# Designing a minibinder against an Atopobiaceae transposase

The target is a transposase from Atopobiaceae, possibly a single domain of it: MVEKKRRAQRSYTEKFKREAAQRVVASGEPVKVCARKLDVPPTTLDRWVKRFGKALAKSSTAGGGGSDAAALERRVAELEEENAFLGRMVDYLVRKIREPH

The starting design is a helical minibinder of 84 residues: NPSSSEDYEKAFEKLKERLDKALEAGDIEEAIEIIEEMIELTEYEIKEVEKYSTNEIIAELLEERIRKLKELIKFLKEELKKSQ

Backbone model:
Amino acid sequence: MVEKKRRAQRSYTEKFKREAAQRVVASGEPVKVCARKLDVPPTTLDRWVKRFGKALAKSSTAGGGGSDAAALERRVAELEEENAFLGRMVDYLVRKIREPH
Amino acid sequence: NPSSSEDYEKAFEKLKERLDKALEAGDIEEAIEIIEEMIELTEYEIKEVEKYSTNEIIAELLEERIRKLKELIKFLKEELKKSQ
């Protein structure tokens, strides 16, 4: 059985890569943790952070410091959780509404 | 300026509570109206994020929210037609 690891890497846009690296820098979390949340291989995400991270860290530091970065990461996590919930809501409503005719 | 993100979160959570109640009551028309309010709130937040932030992940996540909310409205409108 052949896994599709390389196809997953090739589906990433440059915009997504830069912004994923920004999330790592802003959150301060280990790359392994962020990679799990984003469903990206850790070595791949580490490469993006090395490529983009100095410019992104400079922007974050100039903008306001560590408390602003933490607030931003919290907002990202909230939005990700809410989007996952909305995706499940359609499935729930189909079952609940269509059953009673 | 602190907490504008928190203000949007609180407003969205209140709309989610209203949506849950409308759906429990089977009030599909009210559910659609509440989802439209959720979309308008999110569009306003996107404009502020684009104006004051360089973090494109937030804007992309908010746009995804709108896309999912529009899919819910489409489903609910189809269900409303069937209940006639």

The site lies mainly along one target helix, from L72 to I97. Target L72, V76 and L79 form a hydrophobic patch beside R75, a polar middle includes E82 and N83, and a second hydrophobic stretch runs from F85 to I97. The binder lays its helix 3 along this surface, with helices 1 and 2 adding contacts.

All structures and binding effects here are computed predictions, not measurements. Each variant is made from the running best and compared with it. From here on, residues belong to the binder unless marked as the target's.

## Helix 3 and its neighbours

I57 rests on target E19, while R65 forms a salt bridge with target E82 but lies near the like-charged target R75. Is predicted binding stronger or weaker with I57->T and R65->Q?

Weaker. No reliable pose emerges, so there are no new contacts to inspect, and neither replacement can be singled out.

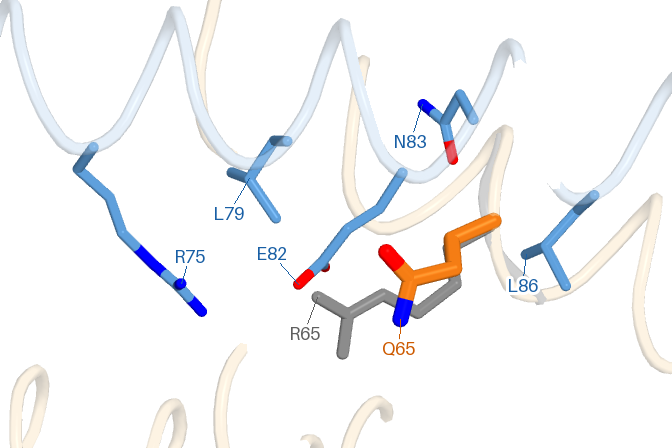
R65->Q near target R75, E82 and N83, with the old side chain gray, the new one orange and target residues blue. Dashes in these pictures mark polar contacts in a single prediction; the text counts only contacts that most of the models share.

Another variant pairs R65->Q with E56->K, at a glutamate that grazes target E19. What is the impact on computed binding strength?

It decreases, again without a dependable pose. Both variants contain Q65, but neither tests it alone.

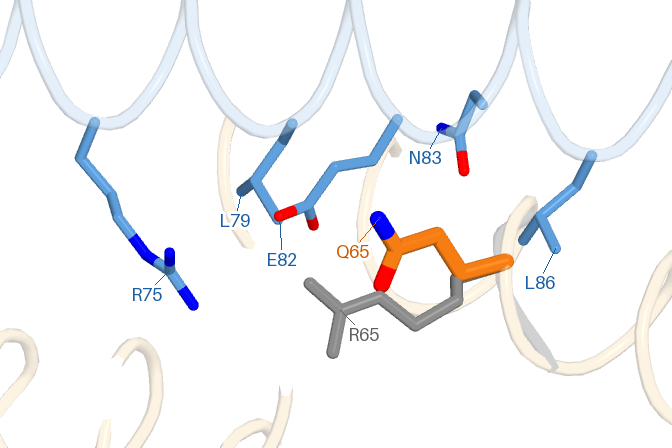
R65->Q beside target R75, L79, E82, N83 and L86.

S5 hydrogen-bonds to target R75, E45 forms a salt bridge with that arginine, and K68 lies against target N83, L86 and G87. Do S5->N, E45->K and K68->R reduce the predicted hold?

Yes, and the binder's placement becomes uncertain. Reversing the charge at 45 could turn attraction into repulsion, though the other replacements may contribute.

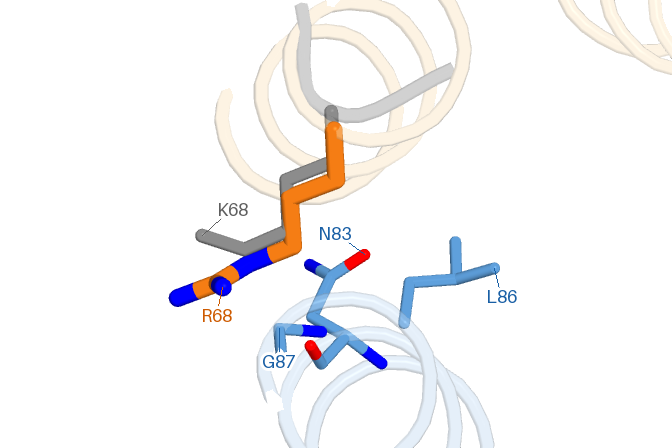
K68->R with target N83, L86 and G87.

N55 touches target L72, F75 covers target L93, V94 and I97, and R65 bridges to target E82. Do N55->D, R65->Q and F75->L bring about stronger predicted binding?

Yes, and this variant becomes the running best. The pose shifts: D55 still touches target L72, Q65 meets target L86 and makes a backbone hydrogen bond with target N83, and L75 adds target V90. K16, E71 and L76 gain target F85, V90 and L93, respectively. The smaller leucine may let the helices settle together, and glutamine removes a charge near target R75, but the credit is shared.

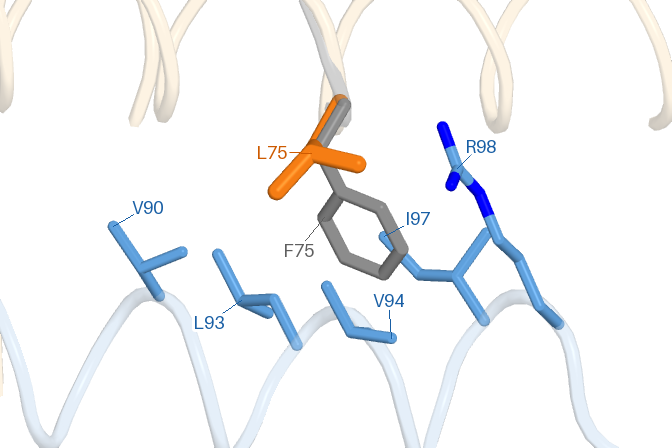
F75->L among target V90, L93, V94 and I97.

## The loop and the two ends of helix 3

D55 sits against target L72, and I57 now rests on target V76. What verdict would you give D55->E with I57->W?

Very unfavourable: predicted binding drops sharply, with no credible pose. Tryptophan may be too bulky here, although the longer acid at 55 could also matter.

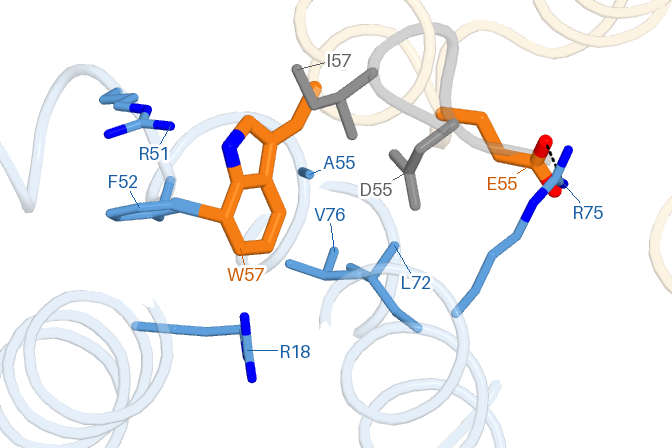
I57->W and D55->E with target R18, R51, L72 and V76.

L62 packs against target L79, close to the contact between I57 and target V76. Are I57->T and L62->F enhancing, neutral or detrimental for modelled affinity?

Strongly detrimental, leaving no trustworthy pose. Both variants containing T57 have lost ground, perhaps because threonine offers less hydrophobic surface, but it is never tested alone.

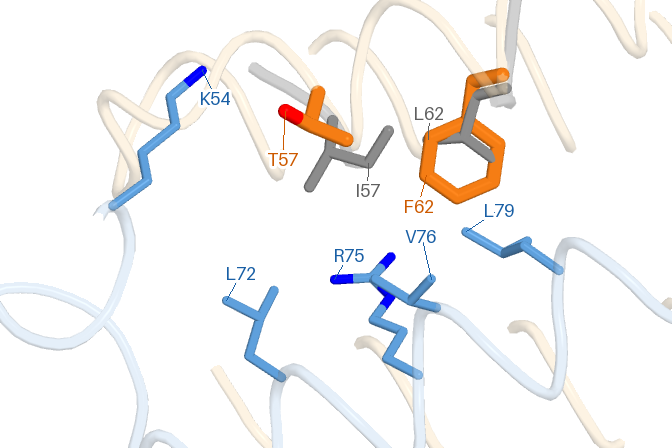
I57->T and L62->F near target L72, V76 and L79.

T54, in the loop, has no lasting target contact, and E79 only brushes target I97. Is predicted binding stronger or weaker with T54->G and E79->M?

Stronger, and both are carried forward. M79 packs against target I97, plausibly a better partner for methionine than for a charged glutamate. G54 makes no steady contact, so any contribution from it is probably indirect.

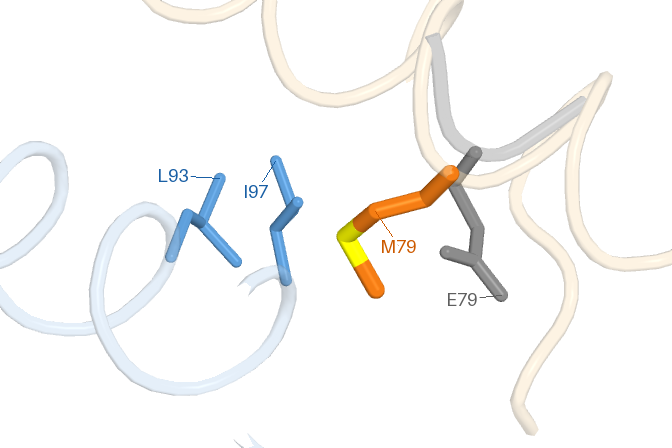
E79->M beside target L93 and I97.

E60 lies against target R51 and forms a salt bridge with it, while L62 touches target L79. How do E60->D and L62->F affect computed binding strength?

It decreases. F62 reaches target R75 as well as L79, and K16 gains a salt bridge with target E82, but D60 loses steady contact. Aspartate may be too short to reach the arginine.

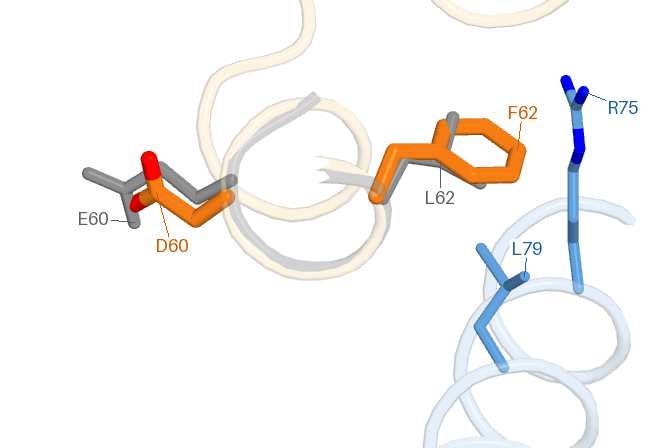
L62->F and E60->D, shown with target R75 and L79.

I58 nestles among target L72, R75, V76 and L79, and E60 pairs with target R51. Do I58->D and E60->Q loosen the predicted hold?

Yes, greatly, and no convincing pose remains. Burying an acid in a mostly hydrophobic patch is probably costly, and glutamine cannot keep the salt bridge.

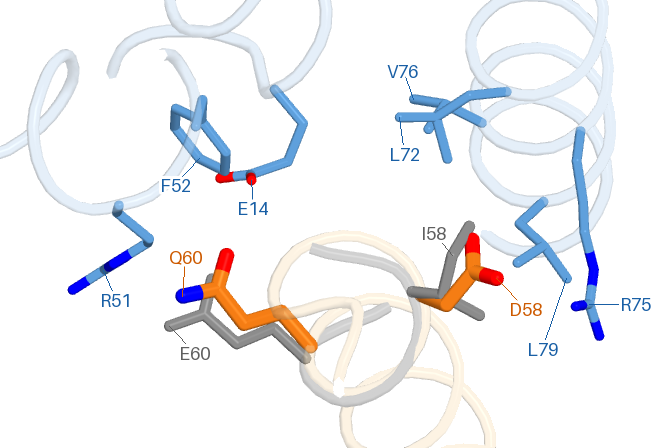
I58->D and E60->Q with target R51, L72, V76 and L79.

I58 and L62 both touch target L79. Do I58->T and L62->I bring about stronger predicted binding?

No, it weakens severely, and the pose is unresolved. Threonine would make the contact smaller and more polar, while isoleucine's branch near the backbone may fit poorly at 62.

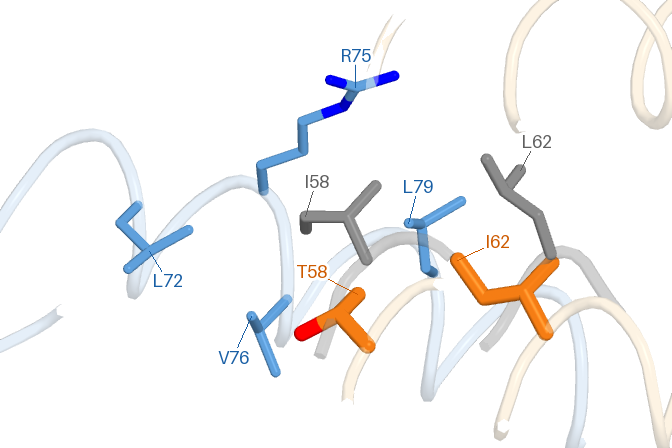
I58->T and L62->I facing target L72, R75, V76 and L79.

## Helix 1 and the hydrophobic patches

D20 has no persistent target contact, and E78 leans on target I97. What verdict would you give D20->I with E78->I?

Favourable: predicted binding goes up, making this the running best. I20 meets target F85, I78 keeps the contact with target I97, and M79 adds target L93. Trading acids for hydrophobic side chains likely suits this nonpolar stretch, though their separate shares are unknown.

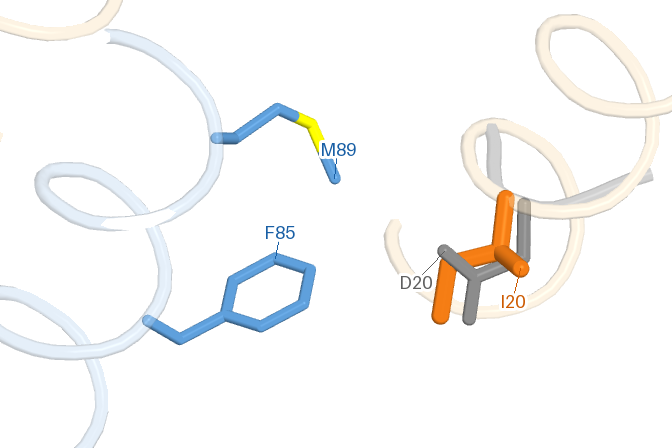
D20->I next to target F85 and M89.

S5 rests on target R75, and I58 fills the patch around target V76. Are S5->E and I58->K enhancing, neutral or detrimental for modelled affinity?

Highly detrimental, with no settled pose. Lysine would bring a positive charge into a greasy patch beside target R75, making it the likelier cause.

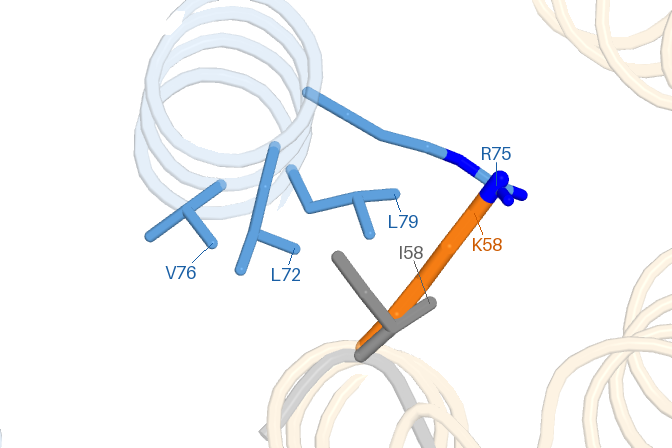
I58->K among target L72, R75, V76 and L79.

Q65 touches target L86 and has its backbone hydrogen bond with target N83, while I58 occupies the same patch as before. Is predicted binding stronger or weaker with I58->Y and Q65->Y?

Much weaker, and the binder cannot be placed reliably. Either large ring could crowd the closely packed helices.

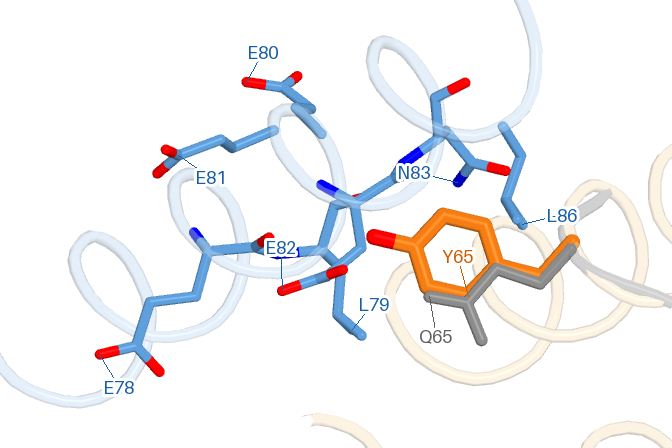
Q65->Y with target L79, E82, N83 and L86.

E13 lies near the like-charged target E82, and I20 touches target F85. What is the impact of E13->N and I20->V on computed binding strength?

It is about unchanged, so the running best stays. N13 and V20 only skim their respective partners. Reduced repulsion may offset reduced packing, or both effects may be small.

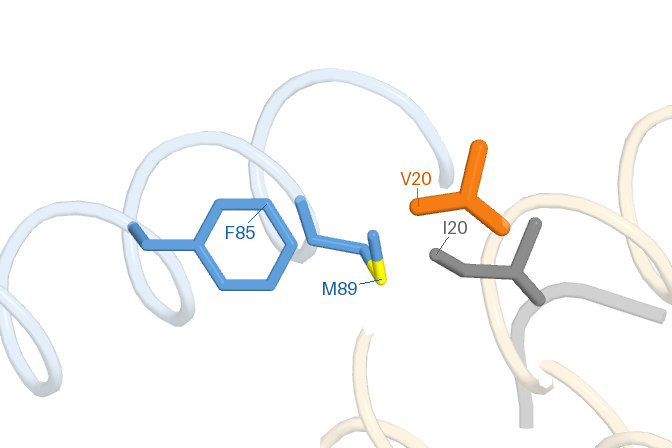
I20->V beside target F85 and M89.

## In and around the contact surface

D55 now grazes target L72, E56 has no stable contact, and E64 lies against target N83. Do D55->F, E56->R and E64->P reduce the predicted hold?

Yes. F55 packs against target V25 and L72, R56 forms a salt bridge with target D46, and Y8 gains target L79 and E82. However, P64 scarcely reaches target N83, I58 loses target V76, and L19 loses target M89. Proline may distort helix 3 enough to outweigh the gains.

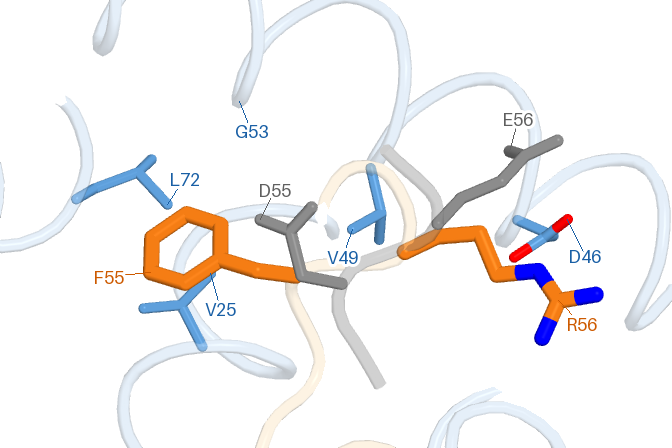
D55->F and E56->R with target V25, D46 and L72.

K16 rests on target F85, and L62 on target L79. Do K16->R and L62->F bring about stronger predicted binding?

No, it roughly matches the running best, which is retained. Both keep their partners, and E13 no longer sits close to target E82. Phenylalanine seems tolerable here, suggesting that its companion replacements drove the earlier losses, although the backgrounds differ.

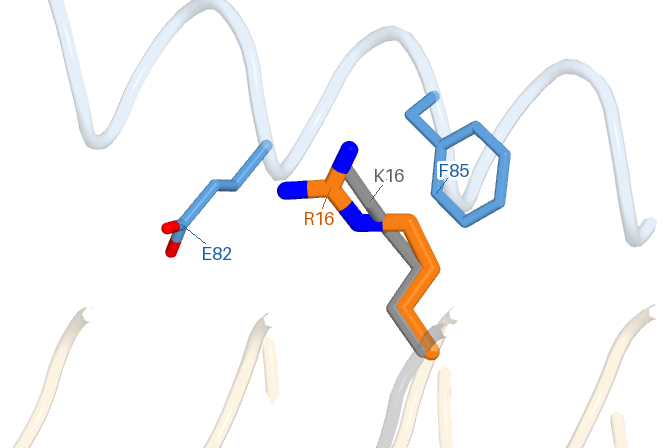
K16->R near target E82 and F85.

F12 lies against target E82, while G54 has no steady partner. What verdict would you give F12->R with G54->N?

Neutral: predicted binding is essentially flat, and neither is kept. R12 forms a salt bridge with target E82, to which Q65 also gains a hydrogen bond, but R12 approaches target R75 too. Attraction and repulsion may cancel. N54 finds no regular contact.

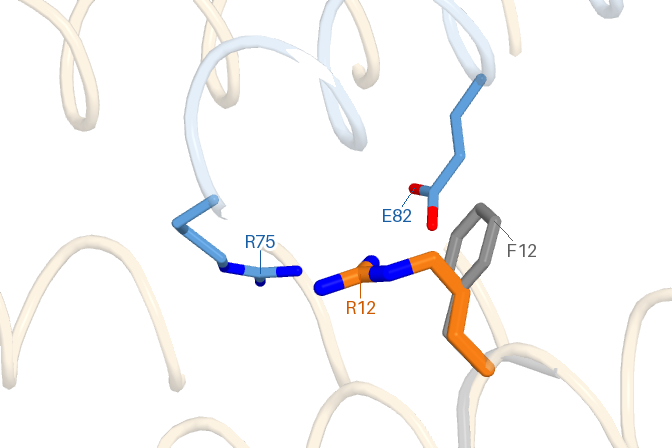
F12->R with target R75 and E82.

Neither G54 nor E56 touches the target consistently. Are G54->H and E56->M enhancing, neutral or detrimental for modelled affinity?

About neutral, leaving the running best in place. Neither new side chain finds a lasting partner, which probably explains the tolerance.

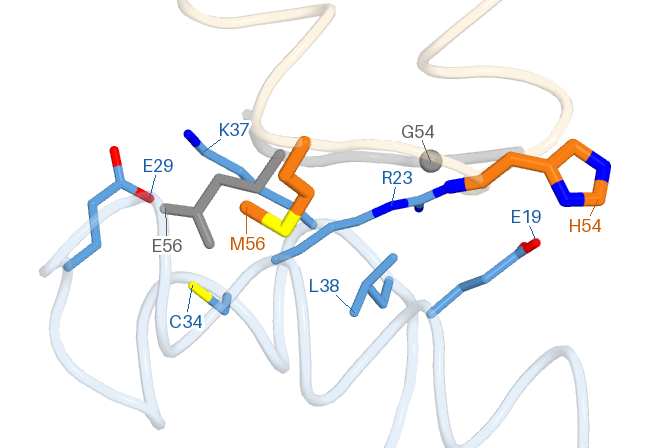
E56->M and G54->H, shown with target E19, R23, K37 and L38.

S5 touches target R75, and I58 contacts target L72, R75, V76 and L79. Is predicted binding stronger or weaker with S5->E and I58->L?

Stronger, and both are kept. E5 has no steady contact, and L58 retains target L72, R75 and V76 but not L79. E9, F12 and D55 gain packing against target E78, L86 and L72, respectively, while L19 loses target M89 and E13 is no longer near target E82. Leucine may seat the helices better, though E5 could also help. The earlier S5->E variant differs only by having lysine at 58, which ties that loss to the lysine.

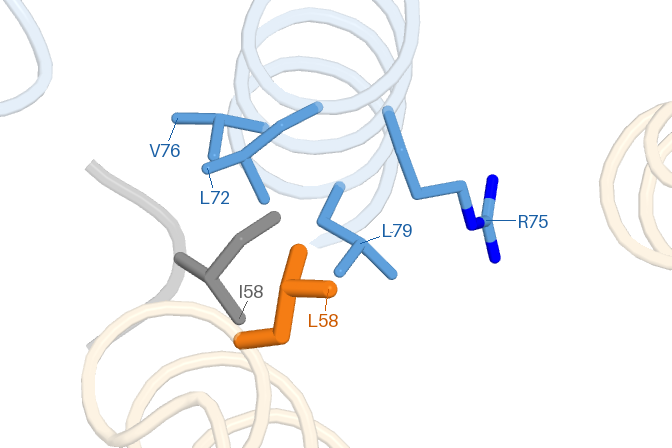
I58->L against target L72, R75, V76 and L79.

## The whole interface

This last variant is the overall best, with a confidently modelled interface and far stronger predicted binding than the starting design. It carries S5->E, D20->I, T54->G, N55->D, I58->L, R65->Q, F75->L, E78->I and E79->M.

Its sequence is: NPSSEEDYEKAFEKLKERLIKALEAGDIEEAIEIIEEMIELTEYEIKEVEKYSGDEILAELLEEQIRKLKELIKLLKIMLKKSQ

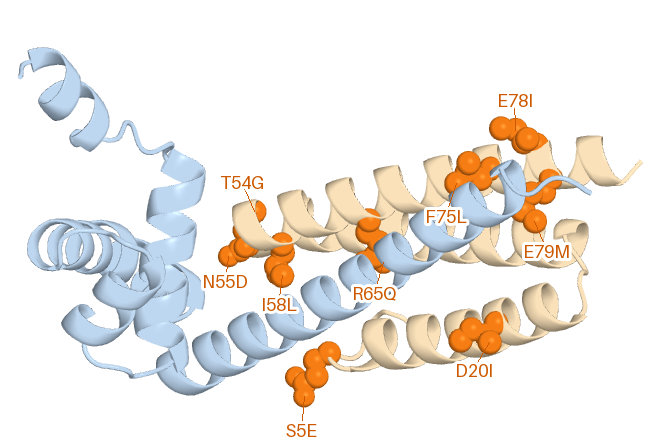
The final complex, with the target pale blue, the binder pale orange and side chains that differ from the start as orange spheres.

The predictions favor a largely hydrophobic face on helix 3. L58, L61 and L62 cover the patch around target L72, V76 and L79, while L69, L72, L75, L76, I78 and M79 cover target L86 through I97. From helix 1, K16 and I20 meet target F85. Medium-sized nonpolar side chains suit these patches, especially leucine or isoleucine at 58.

In the polar middle, the favored design sets E64, Q65 and K68 against target N83, and keeps E45 paired with target R75. Positions 54 and 56 appear tolerant.

The predictions argue against charged, polar or bulky aromatic residues at 58. With less certainty, since the replacements come in groups, they also discourage threonine or tryptophan at 57, shortening E60, reversing the charge at 45, and proline within helix 3.